Side-chain swaps in a minibinder against an AraC effector-binding domain

The target was an AraC effector-binding domain-containing protein from Bacillales.

Target sequence: MEPKVMKKEAFHVIGYQFEANLRGIEEGDLGKKTLARLQENAGSILNKCGNHVYLVQLYPMKEDFNAFEDKFTQIIGYEVSNAIDVPEGAILHTIPENFYVTYTHQGPEAELYKTYDYLYGKWLRENGYAPIRYDMERWDERYKPDDSDNEIDVFIAVQKK

Starting binder sequence: LEWLLGLPFILFYEIFIALERARERRDDGDEDAEDEIRATREFWREIVRLLDEAAEDERRRRQ

Computed backbone of the complex, before any changes:
Amino acid sequence: MEPKVMKKEAFHVIGYQFEANLRGIEEGDLGKKTLARLQENAGSILNKCGNHVYLVQLYPMKEDFNAFEDKFTQIIGYEVSNAIDVPEGAILHTIPENFYVTYTHQGPEAELYKTYDYLYGKWLRENGYAPIRYDMERWDERYKPDDSDNEIDVFIAVQKK
Amino acid sequence: LEWLLGLPFILFYEIFIALERARERRDDGDEDAEDEIRATREFWREIVRLLDEAAEDERRRRQ
């Protein structure tokens, strides 16, 4: 499968976020806990567009950013068609219309770093794209993180250089 | 470490941006930028090497 560029219209997610550096995420297992919280509260989230979940990684505009020292935001949420009745403690995040480099990772989640190394480490530069402040993963019925037939859709928000 | 295998991948974004900024400074004539580019590329390779080792160790534990 080759990476592709696609335009994706704006959409909404309702879910939960955390702001932490990499040390804080590791120490607290924040990704797994936040996903569990989302799943526990799924019945309270109205107007879901199916059962897929987005993981959104927001990169700060700080010069000399260091992910081990500086905090960044992750959001885990369901896509919704109408952003009303946000449950207590949950947040609404609206992803703007943008262009994305998309690629479907195939294999265990433990190997997902290979996909990110390929896209950020090689493909974006070779094809003249620059990332713009966030990327996303879409998890659906194919999400089986420990299985070799696991599939995760990756989206990197980009602009042409 | 198990969390290295599930690491949020902001590091790859960060390293990409650092390289692009250093390359812009090199193109603007900053001589120190060449050493920064070289060091940043080596850091990237080291991160991937550590992740490769962690993934291999995880595979062995599952056998």

All structures and outcomes described here were predicted by computation, and none was measured in an experiment.

The first mutant of the starting binder was Phe16Ile + Asp52Val. Phe16 had rested against target Tyr120, Leu124 and Pro131, and Asp52 had hydrogen-bonded to target Tyr113. The modelled interface deteriorated sharply, and the binder could not be placed reliably. Losing a broad aromatic face, a hydrogen bond or both may have been responsible.

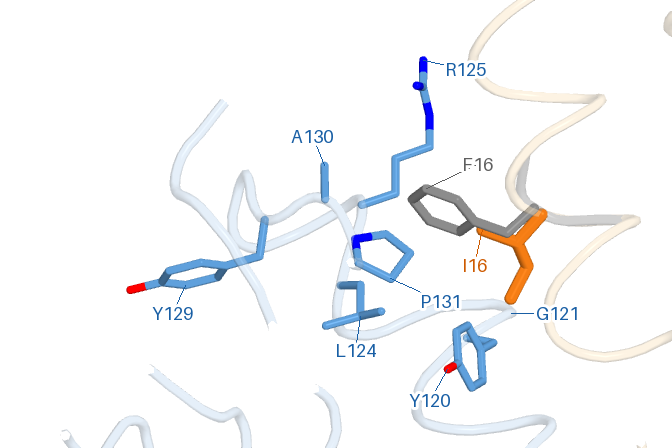
Phe16Ile near target Tyr120, Leu124 and Pro131, with the old side chain gray, the new one orange and target residues blue. Here and below, any dashes link polar atoms that lie close in one sampled model; the text counts only contacts that most of the models share.

Ile10His + Trp44Ile came next. Ile10 had touched target Leu22, Tyr59, Phe65 and Phe72, while Trp44 had covered target Tyr120 and Gly121 and hydrogen-bonded to Asp117. This mutant scored far below the start and had no dependable binding mode. Polar histidine may have suited the greasy patch poorly, and isoleucine could not supply the indole's hydrogen bond.

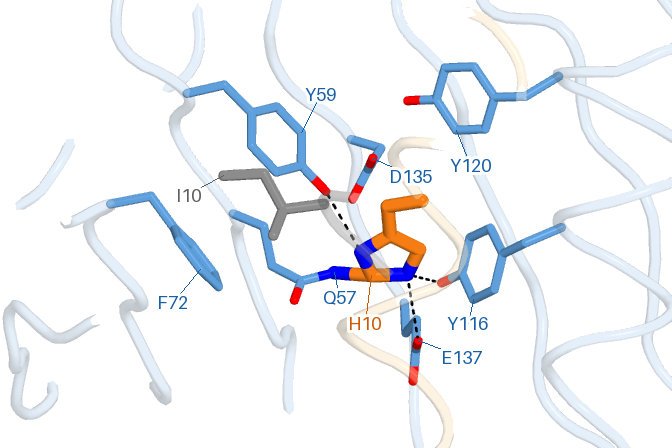
Ile10His among target Tyr59, Phe72, Tyr116 and Tyr120.

Phe9Pro + Glu58Val replaced a ring lying against target Leu112, Tyr113 and Tyr116, along with a glutamate that had no lasting partner. The modelled interface improved, making this the running best. Pro9 met target Tyr116, Tyr120 and Asp135, while Val58 only grazed Ala110. Proline often fits the start of a helix and may have steadied helix 2, though neither swap was tested alone.

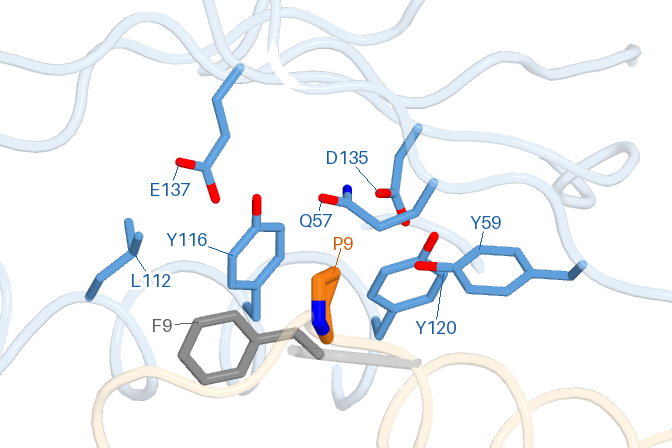
Phe9Pro beside target Leu112, Tyr116, Tyr120 and Asp135.

Phe16Ile + Leu51Lys was made on that new background, where Phe16 touched target Tyr120, Leu124, Arg125, Ala130 and Pro131, and Leu51 leaned on target Tyr113. It scored far below the running best, and no trustworthy complex emerged. Phe16Ile had now featured in two large losses, casting suspicion on it, although putting a charge beside Tyr113 could also have hurt.

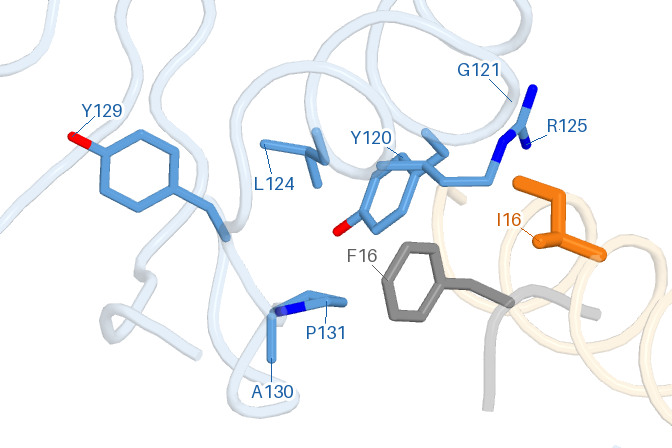
Phe16Ile facing target Tyr120, Leu124, Arg125 and Pro131.

In Ile10Met + Ala55Tyr, the outgoing isoleucine had contacted target Leu22, Tyr59, Phe65, Ala67 and Phe72, and the alanine had sat against Tyr113. The modelled interface deteriorated greatly. The binder shifted, with Met10 touching target Tyr59, Tyr120 and Arg133 and making a backbone hydrogen bond to Tyr59, while Tyr55 reached target Ala110. Either longer side chain may have been hard to accommodate in the earlier position.

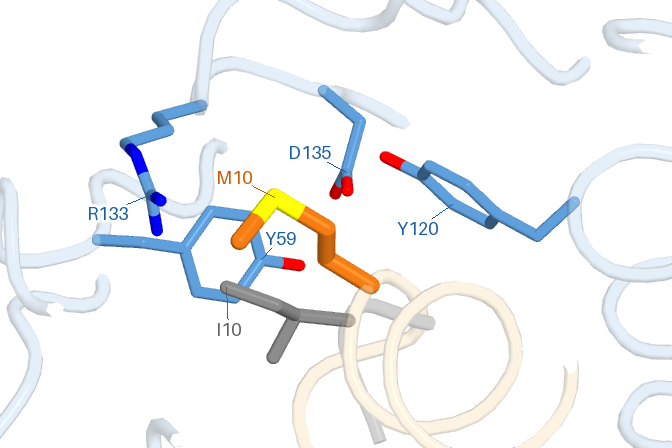
Ile10Met with target Tyr59, Tyr120, Arg133 and Asp135.

Pro8Trp + Tyr13Leu altered a loop proline that touched target Gln57 and Phe72 and a helix 2 tyrosine that touched target Tyr59, Tyr120, Pro131 and Arg133. The pair scored far below the running best. Trp8 lay against target Phe68 instead, and Leu13 kept all the tyrosine's partners except Arg133. A looser loop and a shorter reach at position 13 were both plausible costs.

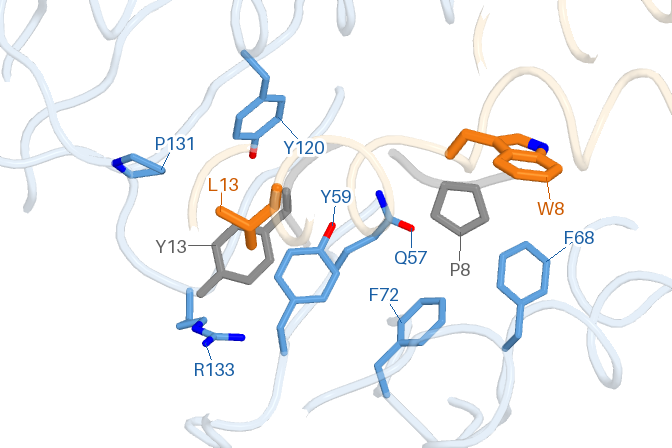
Tyr13Leu and Pro8Trp near target Tyr59, Phe68, Phe72, Tyr120 and Arg133.

Before Phe12Ser + Asp52Gly, Phe12 had spanned target Tyr113, Tyr116, Asp117 and Tyr120, and Asp52 had hydrogen-bonded to Tyr113. A large deterioration of the modelled interface followed. Ser12 retained only target Tyr116 and Tyr120, and Gly52 scarcely reached Tyr113. Both swaps probably left this target helix less covered, and glycine may also have loosened the binder's helix 3.

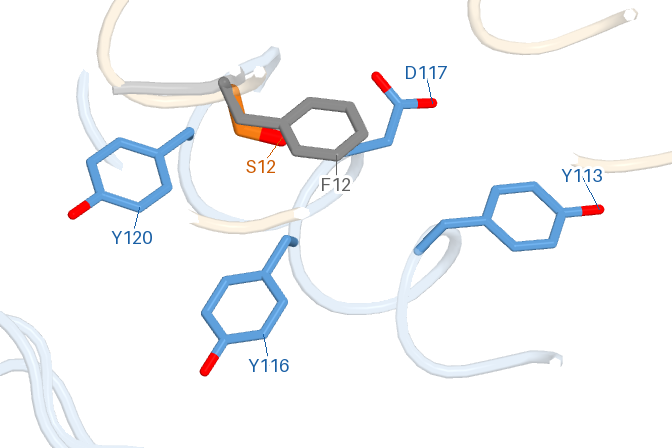
Phe12Ser against target Tyr113, Tyr116, Asp117 and Tyr120.

Trp3Arg + Tyr13Ile exchanged the helix 1 tryptophan beside target Glu26 and the tyrosine set among target Tyr59, Tyr120, Pro131 and Arg133. This mutant scored far below the running best. Arg3 still touched Glu26, but Ile13 reached only target Tyr59 and Tyr120, and binder Phe16 parted from Tyr120, Leu124 and Ala130. A short, branched residue at position 13 may have unsettled the next helical turn.

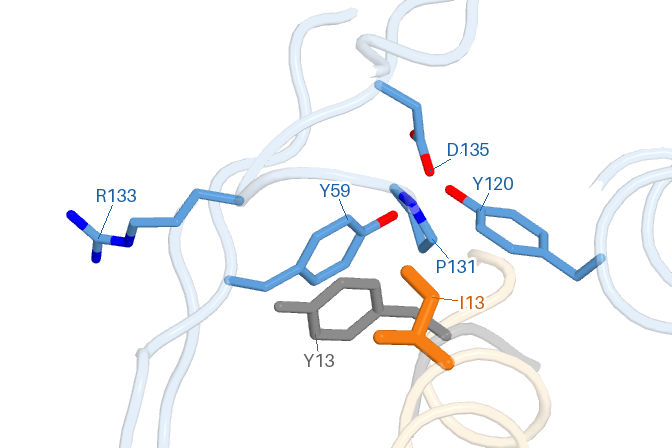
Tyr13Ile near target Tyr59, Tyr120, Pro131 and Arg133.

Phe12Leu + Phe16Trp changed two rings, the first lying on target Tyr113, Tyr116, Asp117 and Tyr120, the second on the patch around Leu124 and Pro131. The modelled interface deteriorated steeply. Leu12 lost target Tyr113, Trp16 merely brushed target Arg125, and binder Glu14 lost its hydrogen bond to the target's Ala67 backbone. Leucine may have been too small, or tryptophan awkward in this particular binding orientation.

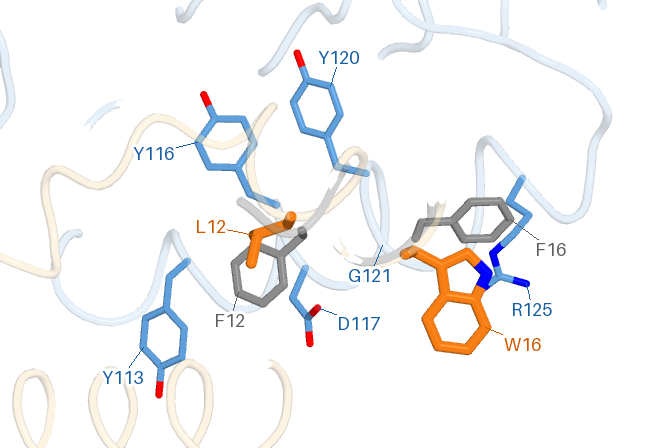
Phe16Trp and Phe12Leu alongside target Tyr113, Tyr116, Tyr120 and Arg125.

Ile17Glu + Asp57Glu involved two peripheral residues: Ile17 had only skimmed target Pro131, and Asp57 had no regular contact. The mutant scored above the running best and replaced it. Glu17 formed a salt bridge with target Lys161 while Glu57 stayed free, so the new charge pair was the likelier, though unproven, cause. The binder also shifted, bringing its Trp3, Leu4 and Leu7 onto target Phe68 and drawing Ile10 away from target Leu22 and Ala67.

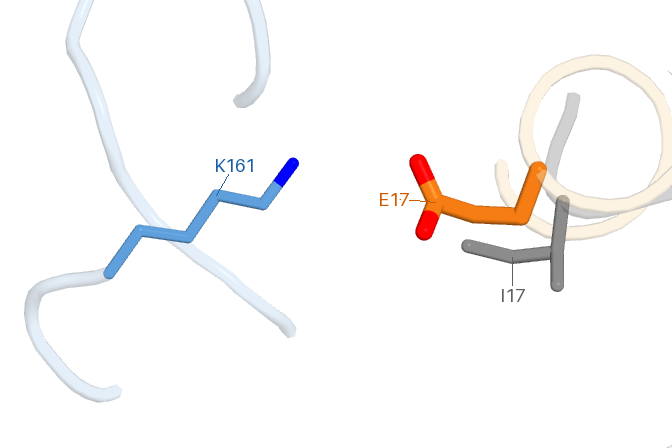
Ile17Glu with target Lys161.

Ile10Ala + Phe16Tyr started from this shifted arrangement, in which Ile10 touched target Tyr59, Phe65, Tyr120, Pro131 and Arg133, and Phe16 lay on target Gly121 and Arg125. The modelled interface deteriorated. Ala10 kept only Tyr59, whereas Tyr16 preserved the ring's contacts and added a hydrogen bond to target Asp117. The lost bulk at position 10 seemed the more probable explanation.

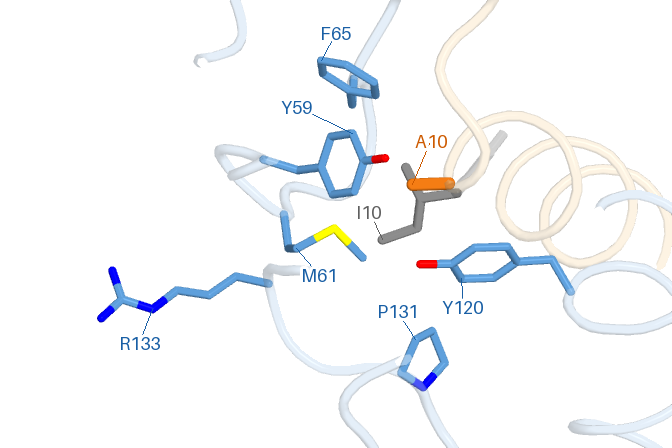
Ile10Ala among target Tyr59, Phe65, Tyr120, Pro131 and Arg133.

Phe16Trp + Arg21Lys replaced the ring on target Gly121 and Arg125 and an arginine salt-bridged to target Glu63 and Asp64. It scored about level with the running best and was not carried forward. Trp16 held the same partners as phenylalanine, while Lys21 made no persistent contact. Position 16 now appeared to have room for a larger ring, and the arginine's salt bridges looked dispensable.

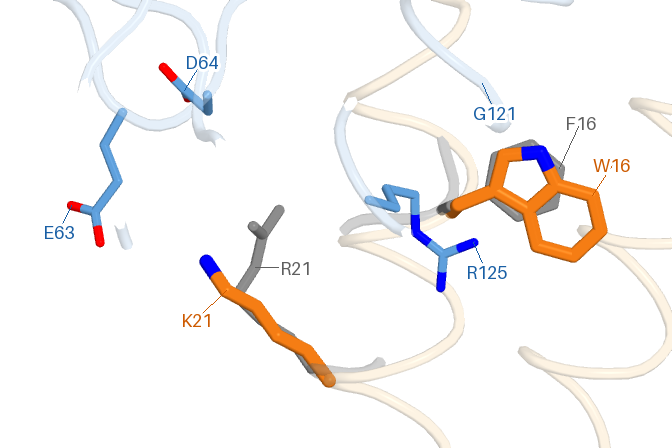
Phe16Trp and Arg21Lys with target Gly121, Arg125, Glu63 and Asp64.

Leu7Gln + Leu11Asp swapped leucines that had rested on target Phe68 and Phe65, respectively. The modelled interface deteriorated severely, leaving the binder's placement uncertain. An amide and a carboxylate were probably poor company for the two phenylalanines of this target loop.

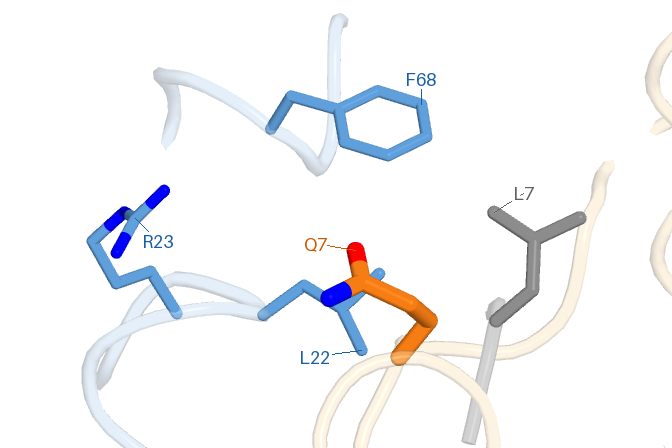
Leu7Gln near target Leu22, Arg23 and Phe68.

With Pro9Ala + Arg21Met, the residues exchanged were the proline against target Tyr116 and Tyr120 and the arginine paired with target Glu63 and Asp64. The result scored far below the running best. Ala9 kept both tyrosines and gained a backbone hydrogen bond to target Tyr59, but Met21 found no partner, and binder Trp3 and Leu4 left target Phe68. Similar losses had been tolerated in the Arg21Lys mutant, so contacts explained little; proline's rigidity may have mattered.

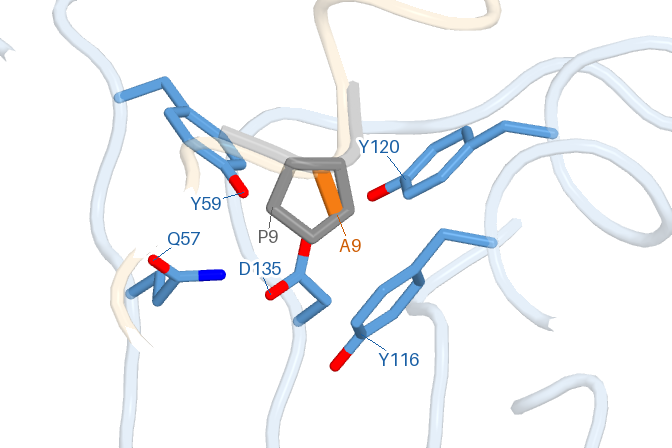
Pro9Ala beside target Tyr59, Tyr116 and Tyr120.

Phe12Ile + Tyr13Arg changed adjacent aromatics. Phe12 had covered target Tyr113, Tyr116 and Asp117, while Tyr13 had touched target Tyr120, Leu124, Arg125 and Pro131 and hydrogen-bonded to Lys161. The modelled interface deteriorated drastically, with no credible docking arrangement. Besides removing both rings, the swaps may have brought a repelling positive charge near the target's Arg125 and Lys161.

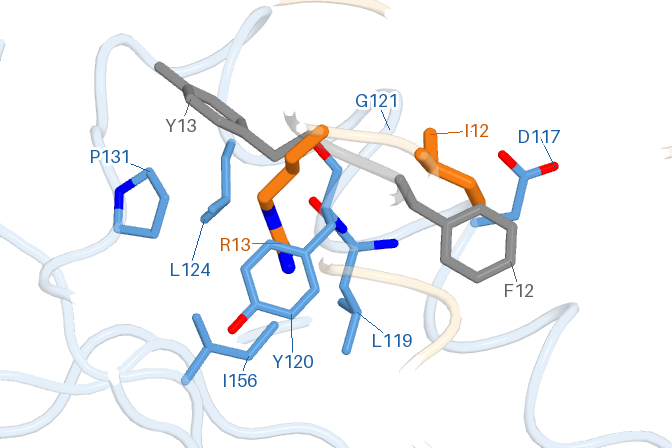
Tyr13Arg and Phe12Ile near target Asp117, Tyr120, Leu124 and Pro131.

In Gly6Arg + Thr40Ile, the glycine had been in faint contact with target Leu22, and the threonine had no steady partner. The modelled interface was essentially unchanged, and the running best stayed. Arg6 formed salt bridges with target Glu109 and Glu137, while Ile40 remained uninvolved. Any gain may have been offset as binder Leu7 and Leu11 left their phenylalanines and Arg21 lost its bridge to target Glu63.

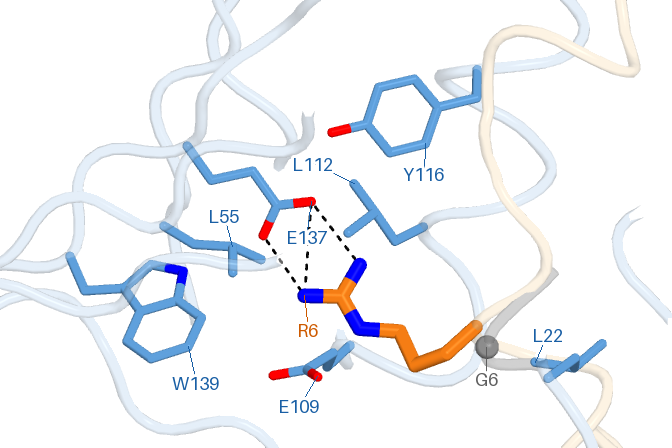
Gly6Arg with target Leu22, Glu109 and Glu137.

Pro9Tyr + Glu14Ala replaced the proline on target Tyr116 and Tyr120 and a glutamate salt-bridged to target Arg133. It scored far below the running best. The binder shifted, with Tyr9 lying against target Leu112, Tyr113 and Tyr116, much as Phe9 had, and hydrogen-bonding to the Tyr113 backbone. Ala14 hardly reached target Phe65. The bulky ring, the missing salt bridge or both could have caused the decline.

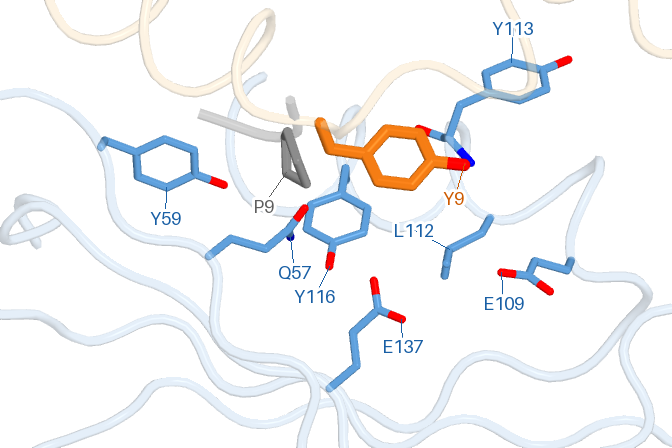
Pro9Tyr among target Leu112, Tyr113 and Tyr116.

The best design overall carried Phe9Pro + Ile17Glu + Asp57Glu + Glu58Val. It scored far above the start, and its interface was predicted with confidence.

Final binder sequence: LEWLLGLPPILFYEIFEALERARERRDDGDEDAEDEIRATREFWREIVRLLDEAAEEVRRRRQ

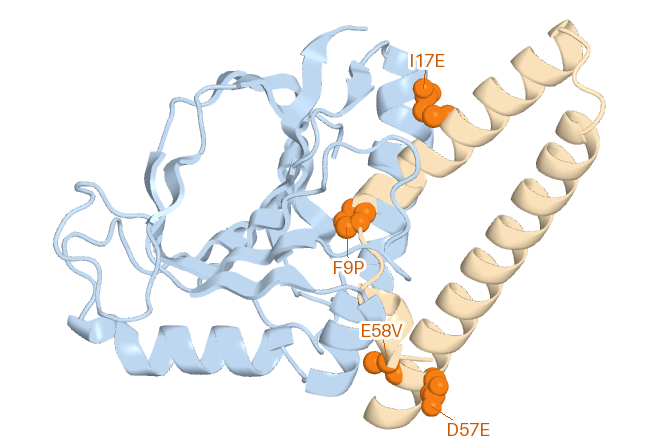
The whole final complex, with the target pale blue, the binder pale orange and side chains that differ from the start as orange spheres.

Against this target, the predictions favored a hydrophobic, largely aromatic face on the binder's helix 2. It comprised proline at position 9 against target Tyr116 and Tyr120, isoleucine at 10 among target Tyr59, Phe65 and Pro131, phenylalanine at 12 along target Tyr113 and Tyr116, and tyrosine at 13 by target Tyr120 and Leu124. Position 16 did best with an aromatic ring over target Gly121 and Arg125, with tryptophan tolerated in the final orientation.

Around that core, the predictions favored glutamates at binder positions 14 and 17 opposite target Arg133 and Lys161, leucines at 7 and 11 toward target Phe68 and Phe65, and Leu51, Asp52 and a small Ala55 around target Tyr113. Salt bridges from binder positions 6 and 21 appeared to add little. Because swaps came in pairs, each single-position preference remained an inference. The changes to avoid, by these predictions, were replacing the prolines at 8 and 9, removing the rings at 12, 13 or 16, shrinking or reshaping Ile10, and putting polar or charged side chains where the binder's leucines met the target's aromatic rings.